The target is a DUF6471 domain-containing protein from Alphaproteobacteria.

Target sequence: MPEAMIAQRSLPPKPEARKDNPINAQFEDKAKALLRYAMVQKGVGVEELAARLNEMGVQISAGGLANKISRGGFSSAFLLQCMEAMGINLAPLPR

Starting minibinder: SISRDQFLAGLTFALVAIFAALNPDGDDEDDRIARAALRRFLEAAERSPRRREGFREGFRFLMRL

Co-folded model of the target and the binder:
């Protein structure tokens, strides 16, 4: 079983379930860095990633994708879609 | 040791797990999709030492930073 369960450290108090929590911002930056790193590792640029996302049914332009990555704060679902498009996600995703 | 793809998948799902813990009341469609994917990954990891190791490595890497 996963020994690294989420609650390894005390979690912050329940925020308004928003992006106001500074800890959220820290991990949003990590998610942005991870996505960019994965793109480099797979040799997939923004134009190609956008094309693959569209093939999966995710409607986004290359420019829109570049902006979304640059701003960060994208959802976990979007991160998973990008990883799947690059062939990294080895677990089944819900349809 | 694990492959690069196993590490990247593990790191991805470690982040997804952290976001789920930080927003336990999140209930929009994106939250539901991410949580379902995490659940399936963890179920698969019960039968896959490489997925377990990738997740553990990813989680430890993120918590150290």
């Amino acid at each position: 079983m996963p020994e690294a369960m989420i609650a390894q450290r005390s979690l912050p108090p329940k925020p308004e379930a928003r992006k106001d929590n500074p800890i959220n911002a820290q991990f949003e930056d990590k998610a942005k860095a991870l996505l960019r790193y994965a793109m480099v590792q797979k040799g997939v640029g923004v134009e190609e990633l956008a094309a693959r996302l569209n093939e999966m049914g995710v409607q986004i332009s290359a420019g829109g994708l570049a902006n979304k990555i640059s701003r960060g704060g994208f959802s976990s679902a979007f991160l998973l879609q990008c990883m799947e498009a690059m062939g990294i996600n080895l677990a089944p995703l819900p349809r | 040791s694990i492959s690069r793809d196993q590490f990247l998948a593990g790191l991805t799902f470690a982040l997804v797990a952290i976001f789920a813990a930080l927003n336990p009341d999140g209930d929009d469609e994106d939250d539901r999709i991410a949580r379902a994917a995490l659940r399936r990954f963890l179920e698969a990891a019960e039968r896959s030492p490489r997925r377990r190791e990738g997740f553990r490595e990813g989680f430890r890497f993120l918590m150290r930073l």

Every structure and every effect on binding described here is a computed prediction, not a measurement.

## Round 1: F13->L

F13, on the binder's first helix, rests against target L80. Replacing it with leucine gives a much poorer predicted binder. L13 meets target L90 instead, and the binder shifts, bringing its A9 and T12 onto L90 too. The larger ring is probably needed to reach L80 and hold the helix in register.

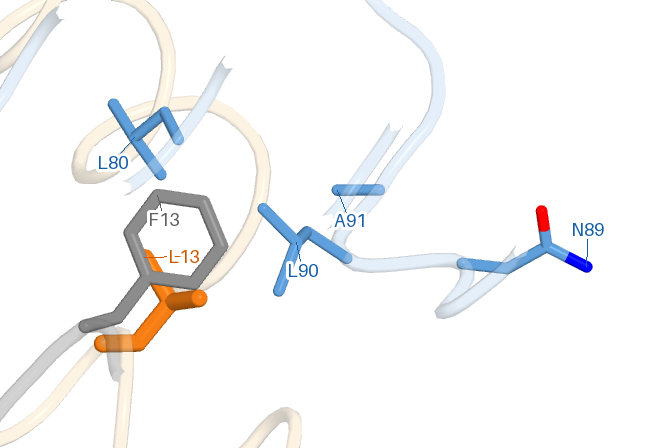
F13->L near target L80 and L90, with the old side chain gray, the new one orange and target residues blue. The close-ups each come from a single predicted structure, whose polar contacts are dashed; the text counts only contacts that most of the models share.

## Round 2: F19->D/F41->L

Binder F19 lies against target F27, E28 and A31, while F41, on the binder's second helix, has no stable target contact. The pair is predicted to be strongly deleterious. D19 forms a salt bridge with target R18 and a hydrogen bond with S76, but binder F13 leaves target L80. The new polar contacts may not repay the lost packing, though either mutation could be responsible.

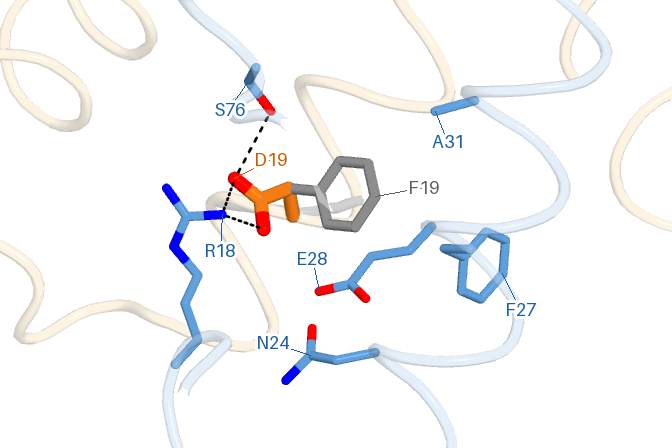
F19->D with target R18, F27, E28, A31 and S76.

## Round 3: L11->K/L15->F

Both binder leucines touch target L34, and L15 also reaches target F27, K30 and A31. This variant scores below the best design so far. K11 keeps the L34 contact, while F15 holds A31 and turns toward target S76 and L79. A charge beside a hydrophobic patch could be costly, as could a ring too bulky for the leucine's site.

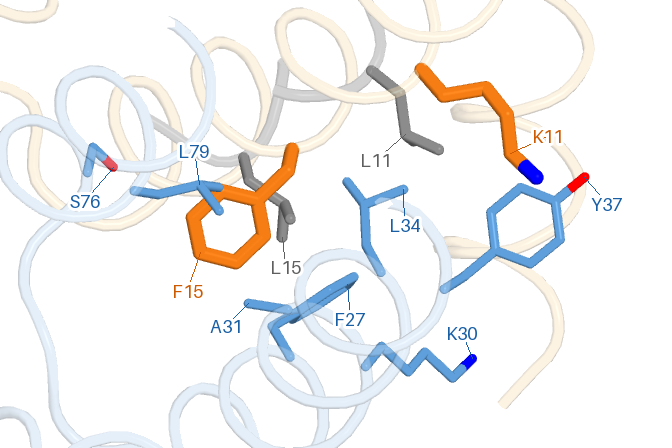
L11->K/L15->F with target F27, K30, A31, L34, S76 and L79.

## Round 4: F41->L/L65->I

Binder F41 has no regular partner on the target, and the terminal L65 only grazes target Q26 and K30. Together the mutations are predicted to destabilize the complex greatly. Neither new residue gains a contact, yet the binder moves, taking its F13 off target L80 and its L15 off target L34. Perhaps F41 supports the binder's own fold.

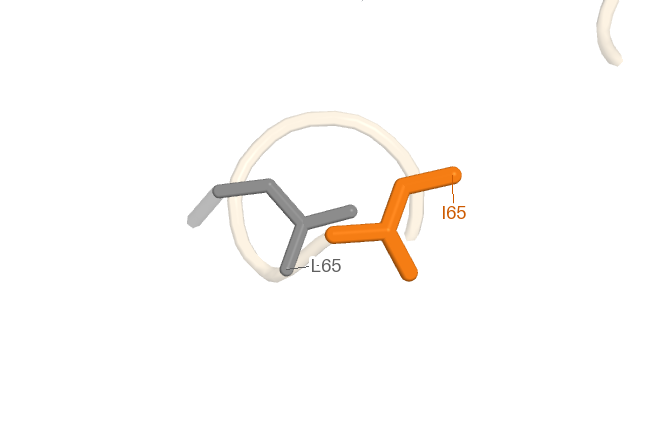
L65->I, with the old binder laid onto the new pose and no target residue near enough to draw.

## Round 5: N23->Y/D25->Y

Neither of these binder loop residues consistently engages the target. Two tyrosines here are predicted to be neutral. Y23 lies against target R18 and N24, hydrogen bonding to the latter, while Y25 stays free. Binder L22 loses target I23, which may cancel the gain.

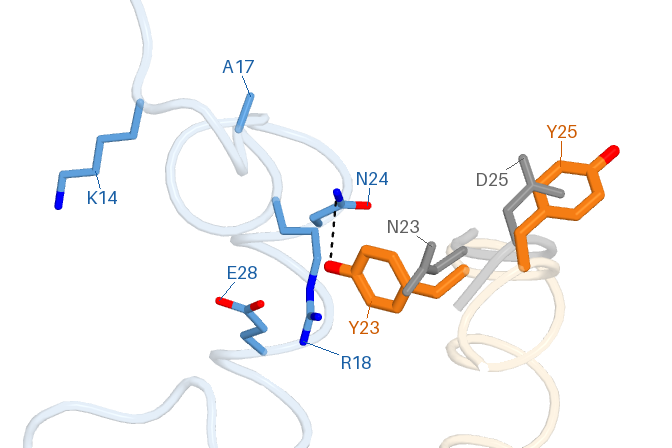
N23->Y/D25->Y near target R18 and N24.

## Round 6: R51->F

R51, on the binder's third helix, makes no lasting target contact. With phenylalanine there, the design is a poorer predicted binder. The ring does reach target P92, so the contacts alone do not explain the decline.

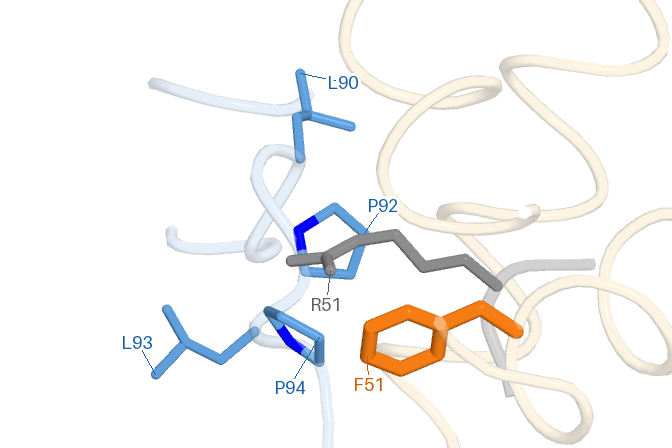
R51->F beside target L90, P92, L93 and P94.

## Round 7: V16->N

Binder V16 sits against target S76 and L80. Asparagine is predicted to be highly deleterious, and the binder can no longer be placed reliably. The likely reason is that a polar amide must shed water to lie against a leucine that offers no side-chain hydrogen bond in return.

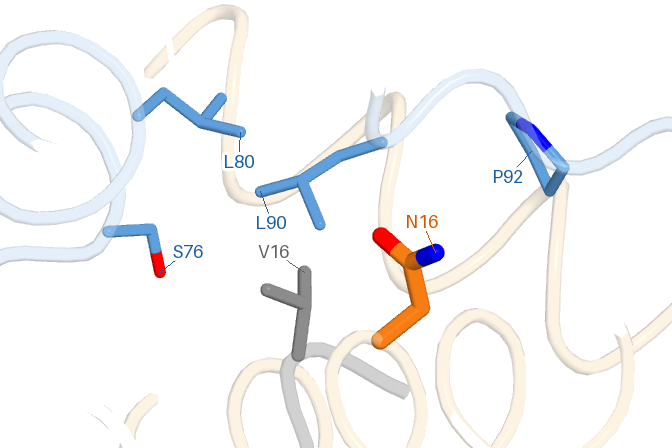
V16->N with target S76, L80, L90 and P92.

## Round 8: L8->K/R51->M

Binder L8 nestles against target Y37 and I88, whereas binder R51 has no consistent partner. The double mutant scores far below the best design so far, with no dependable binding geometry. Lysine's charge in a hydrophobic site is the natural suspect, although it is not tested alone.

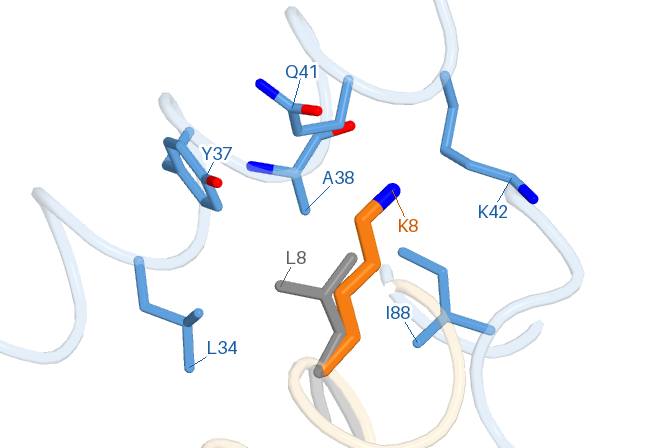
L8->K, laid onto the earlier design's pose, among target Y37, A38, K42 and I88.

## Round 9: A9->R/E46->D

Binder A9 brushes target I88 and L90, and binder E46 has no stable contact. Predicted binding is essentially unchanged. R9 reaches target N89 and hydrogen bonds to its backbone, a gain perhaps offset by the cost of ordering a flexible side chain.

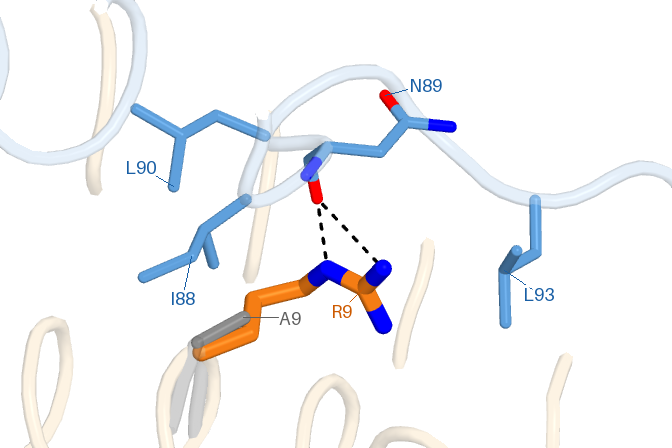
A9->R beside target I88, N89 and L90.

## Round 10: R4->S/D30->S

Binder R4 hydrogen bonds to target Q41, while binder D30 bonds to target S75 and touches A77. The two serines are predicted to be neutral. S4 lets go of Q41, and S30 keeps only the bond to S75, suggesting that the lost contacts contribute little.

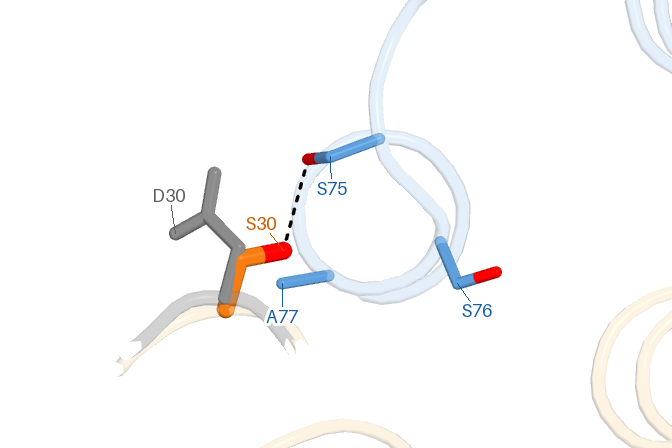
D30->S with target S75, S76 and A77.

## Round 11: L11->I/L62->A

Binder L11 contacts target L34, and binder L62 leans on target K30. The variant scores about level with the best design so far. I11 preserves the hydrophobic contact. A62 scarcely reaches K30, but binder L65 now settles against that lysine and may compensate.

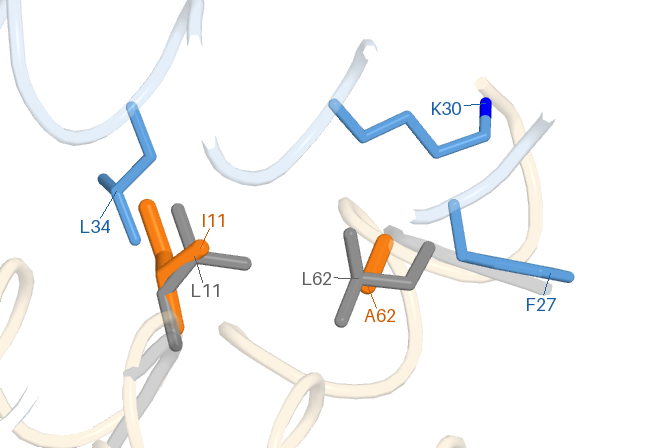
L11->I/L62->A with target F27, K30 and L34.

## Round 12: L8->F

The binder leucine that touches target Y37 and I88 becomes aromatic. The result is neither a better nor a poorer predicted binder. F8 retains both partners and adds target L34, A38 and Q41, while binder R4 loses its packing against Q41. The site apparently accepts a larger hydrophobic group without rewarding it.

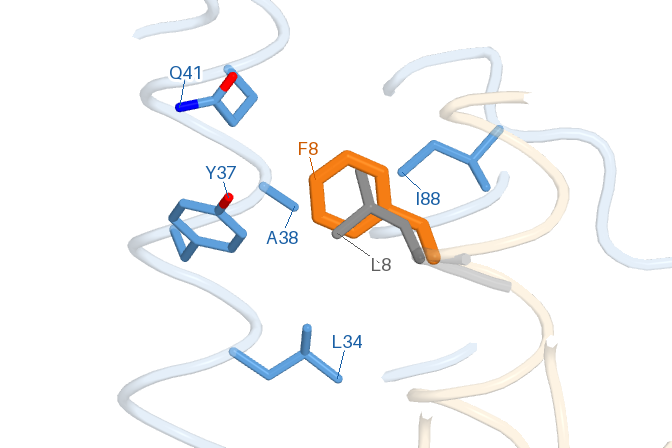
L8->F among target L34, Y37, A38, Q41 and I88.

## Round 13: A37->E/F59->T

Binder A37 just skims target L80, and binder F59 has no persistent target contact. These mutations are predicted to be neutral. E37 lies against L80, possibly through its methylenes with the charge left in water, and T59 remains unengaged.

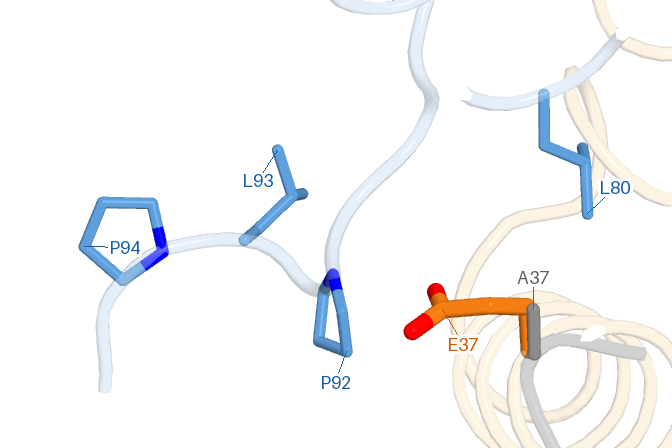
A37->E near target L80, P92, L93 and P94.

## Round 14: R51->L

Binder R51, without a regular target partner, now becomes leucine. The design scores about the same, and L51 finds no partner either. The penalty in round 6 therefore seems to come from the phenylalanine itself rather than from losing the charge.

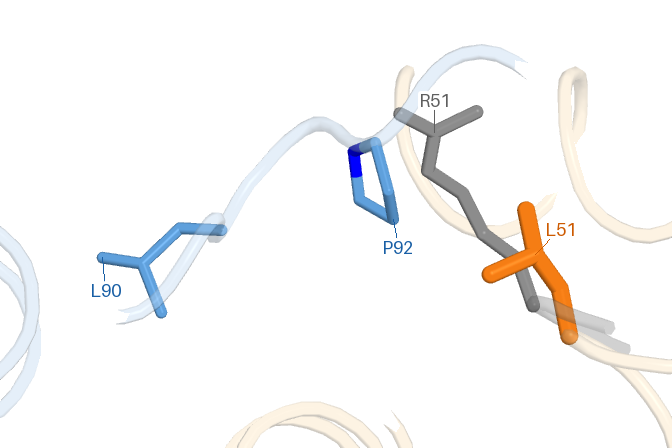
R51->L near target L90 and P92.

## Round 15: I33->T/F41->M

Binder I33 touches target A77, while binder F41 has no firm contact. The pair is predicted to destabilize the complex. T33 keeps A77 and M41 reaches target L90, but the binder shifts and its F13 again loses target L80. This echoes the earlier F41 variants, hinting that the ring helps position the helices.

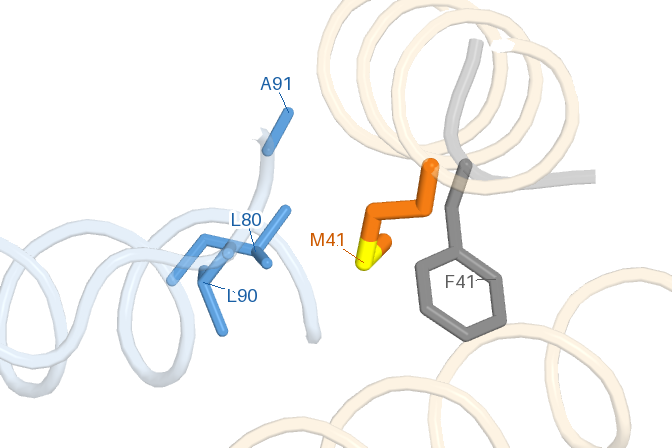
F41->M with target L80, L90 and A91.

## Round 16: Q6->E/F59->T

Neither Q6 nor F59 of the binder holds a target contact. This variant scores above the starting design and becomes the best design so far, so both mutations carry forward. E6 only grazes target L93, T59 stays free, and binder L62 gains target F27. F59->T brought no gain alongside A37->E, which points tentatively to E6 or the combination, but the contacts offer little explanation.

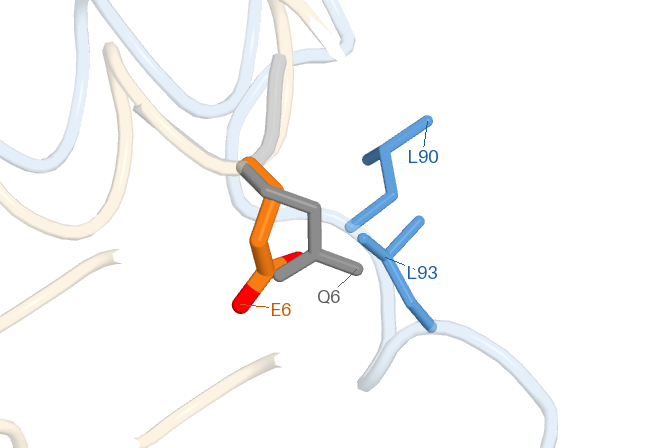
Q6->E near target L90 and L93.

## Round 17: R4->L

Binder R4 both hydrogen bonds to target Q41 and lies against it. Leucine is predicted to be beneficial and is kept. L4 retains the packing without the bond, and binder R51 loses a hydrogen bond to the backbone of target A91. Since serine here was tolerated in round 10, the bond to Q41 looks dispensable, and compact nonpolar packing may suit this spot better.

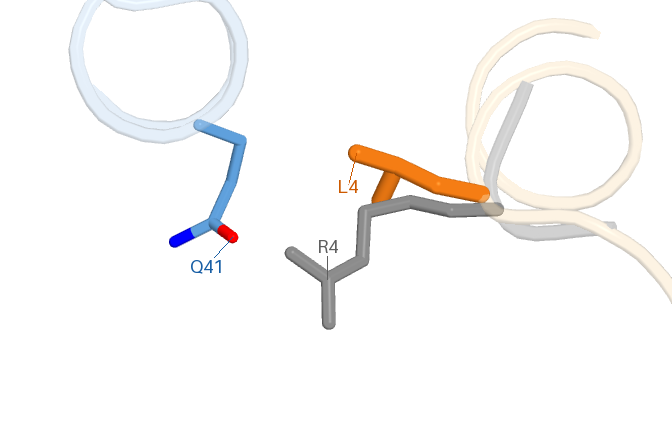
R4->L beside target Q41.

## Round 18: D30->Y/F41->H

Binder D30 hydrogen bonds to target S75 and touches A77, while binder F41 now brushes target L90. The variant is a far poorer predicted binder than the best design so far. Y30 keeps only A77, H41 still hardly reaches L90, and binder I33 and L62 lose target A77 and F27, respectively. Losing the S75 bond, disturbing the binder's fold, or both could be responsible.

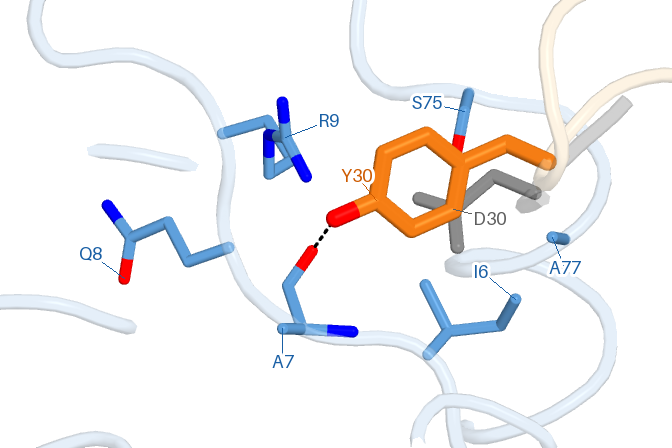
D30->Y with target S75, A77 and the stretch from I6 to R9.

## Round 19: L11->V/F19->R

Binder L11 touches target L34, and binder F19 covers target F27, E28 and A31. The two mutations are predicted to stabilize the complex, and both are kept. V11 still meets L34, while R19 trades the ring's contacts for a hydrogen bond to the backbone of target F74. Binder L8 gains target K42, binder L22 gains target F27, and binder R51 bonds to the backbone of target N89, though binder L15 loses target K30 and L34. Arginine is a good donor to backbone carbonyls, which may explain the gain, but neither mutation is tested alone.

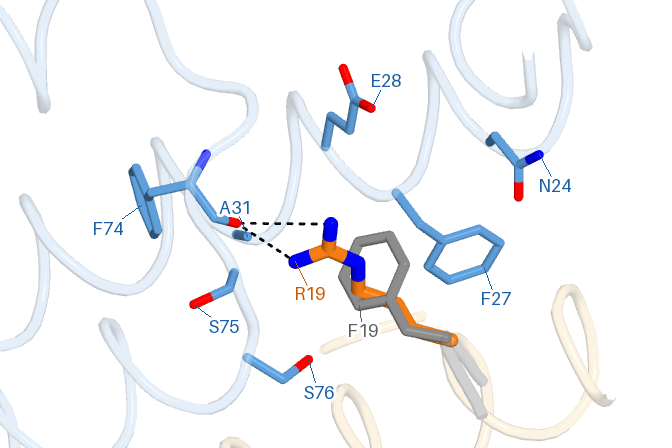
F19->R with target F27, E28, A31 and F74.

## What this target wants from a binder

The best design overall carries R4->L/Q6->E/L11->V/F19->R/F59->T. It is a far better predicted binder than the starting design, with a confidently modelled interface.

Final sequence: SISLDEFLAGVTFALVAIRAALNPDGDDEDDRIARAALRRFLEAAERSPRRREGFREGTRFLMRL

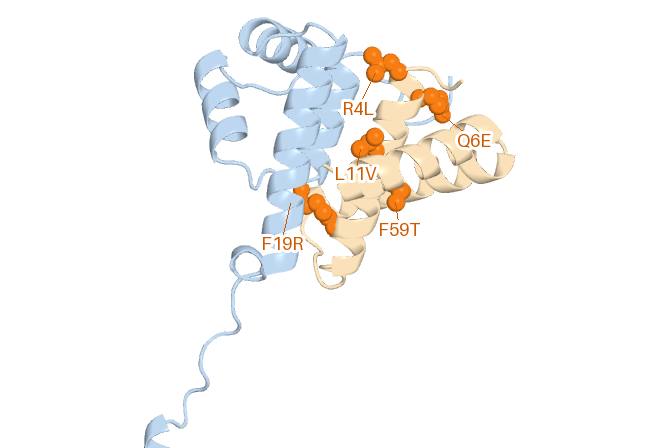
The final complex, with the target pale blue, the binder pale orange and side chains that differ from the start as orange spheres.

The predictions favor a hydrophobic face along the binder's first helix. That means leucine at 4 against target Q41, leucine or phenylalanine at 8 against target Y37 and I88, an aliphatic residue at 11 against target L34, and leucine at 15 against target F27 and A31. Single mutations make the strongest case for keeping binder F13 and V16 on target L80.

Polar contacts flank this face: binder D5 pairs with target K42, binder R19 bonds to the backbone of target F74, and a small hydrogen-bonding residue at binder position 30 meets target S75. The binder's L62 and M63 add cover over target F27.

The predictions disfavor asparagine at binder position 16, phenylalanine at 51 and, less certainly, lysine at 8 or 11. Binder F41 is best left alone, since every variant replacing it scores lower, albeit always with a second mutation. Extra contacts do not by themselves improve predicted binding, least of all when binder F13 slips off target L80.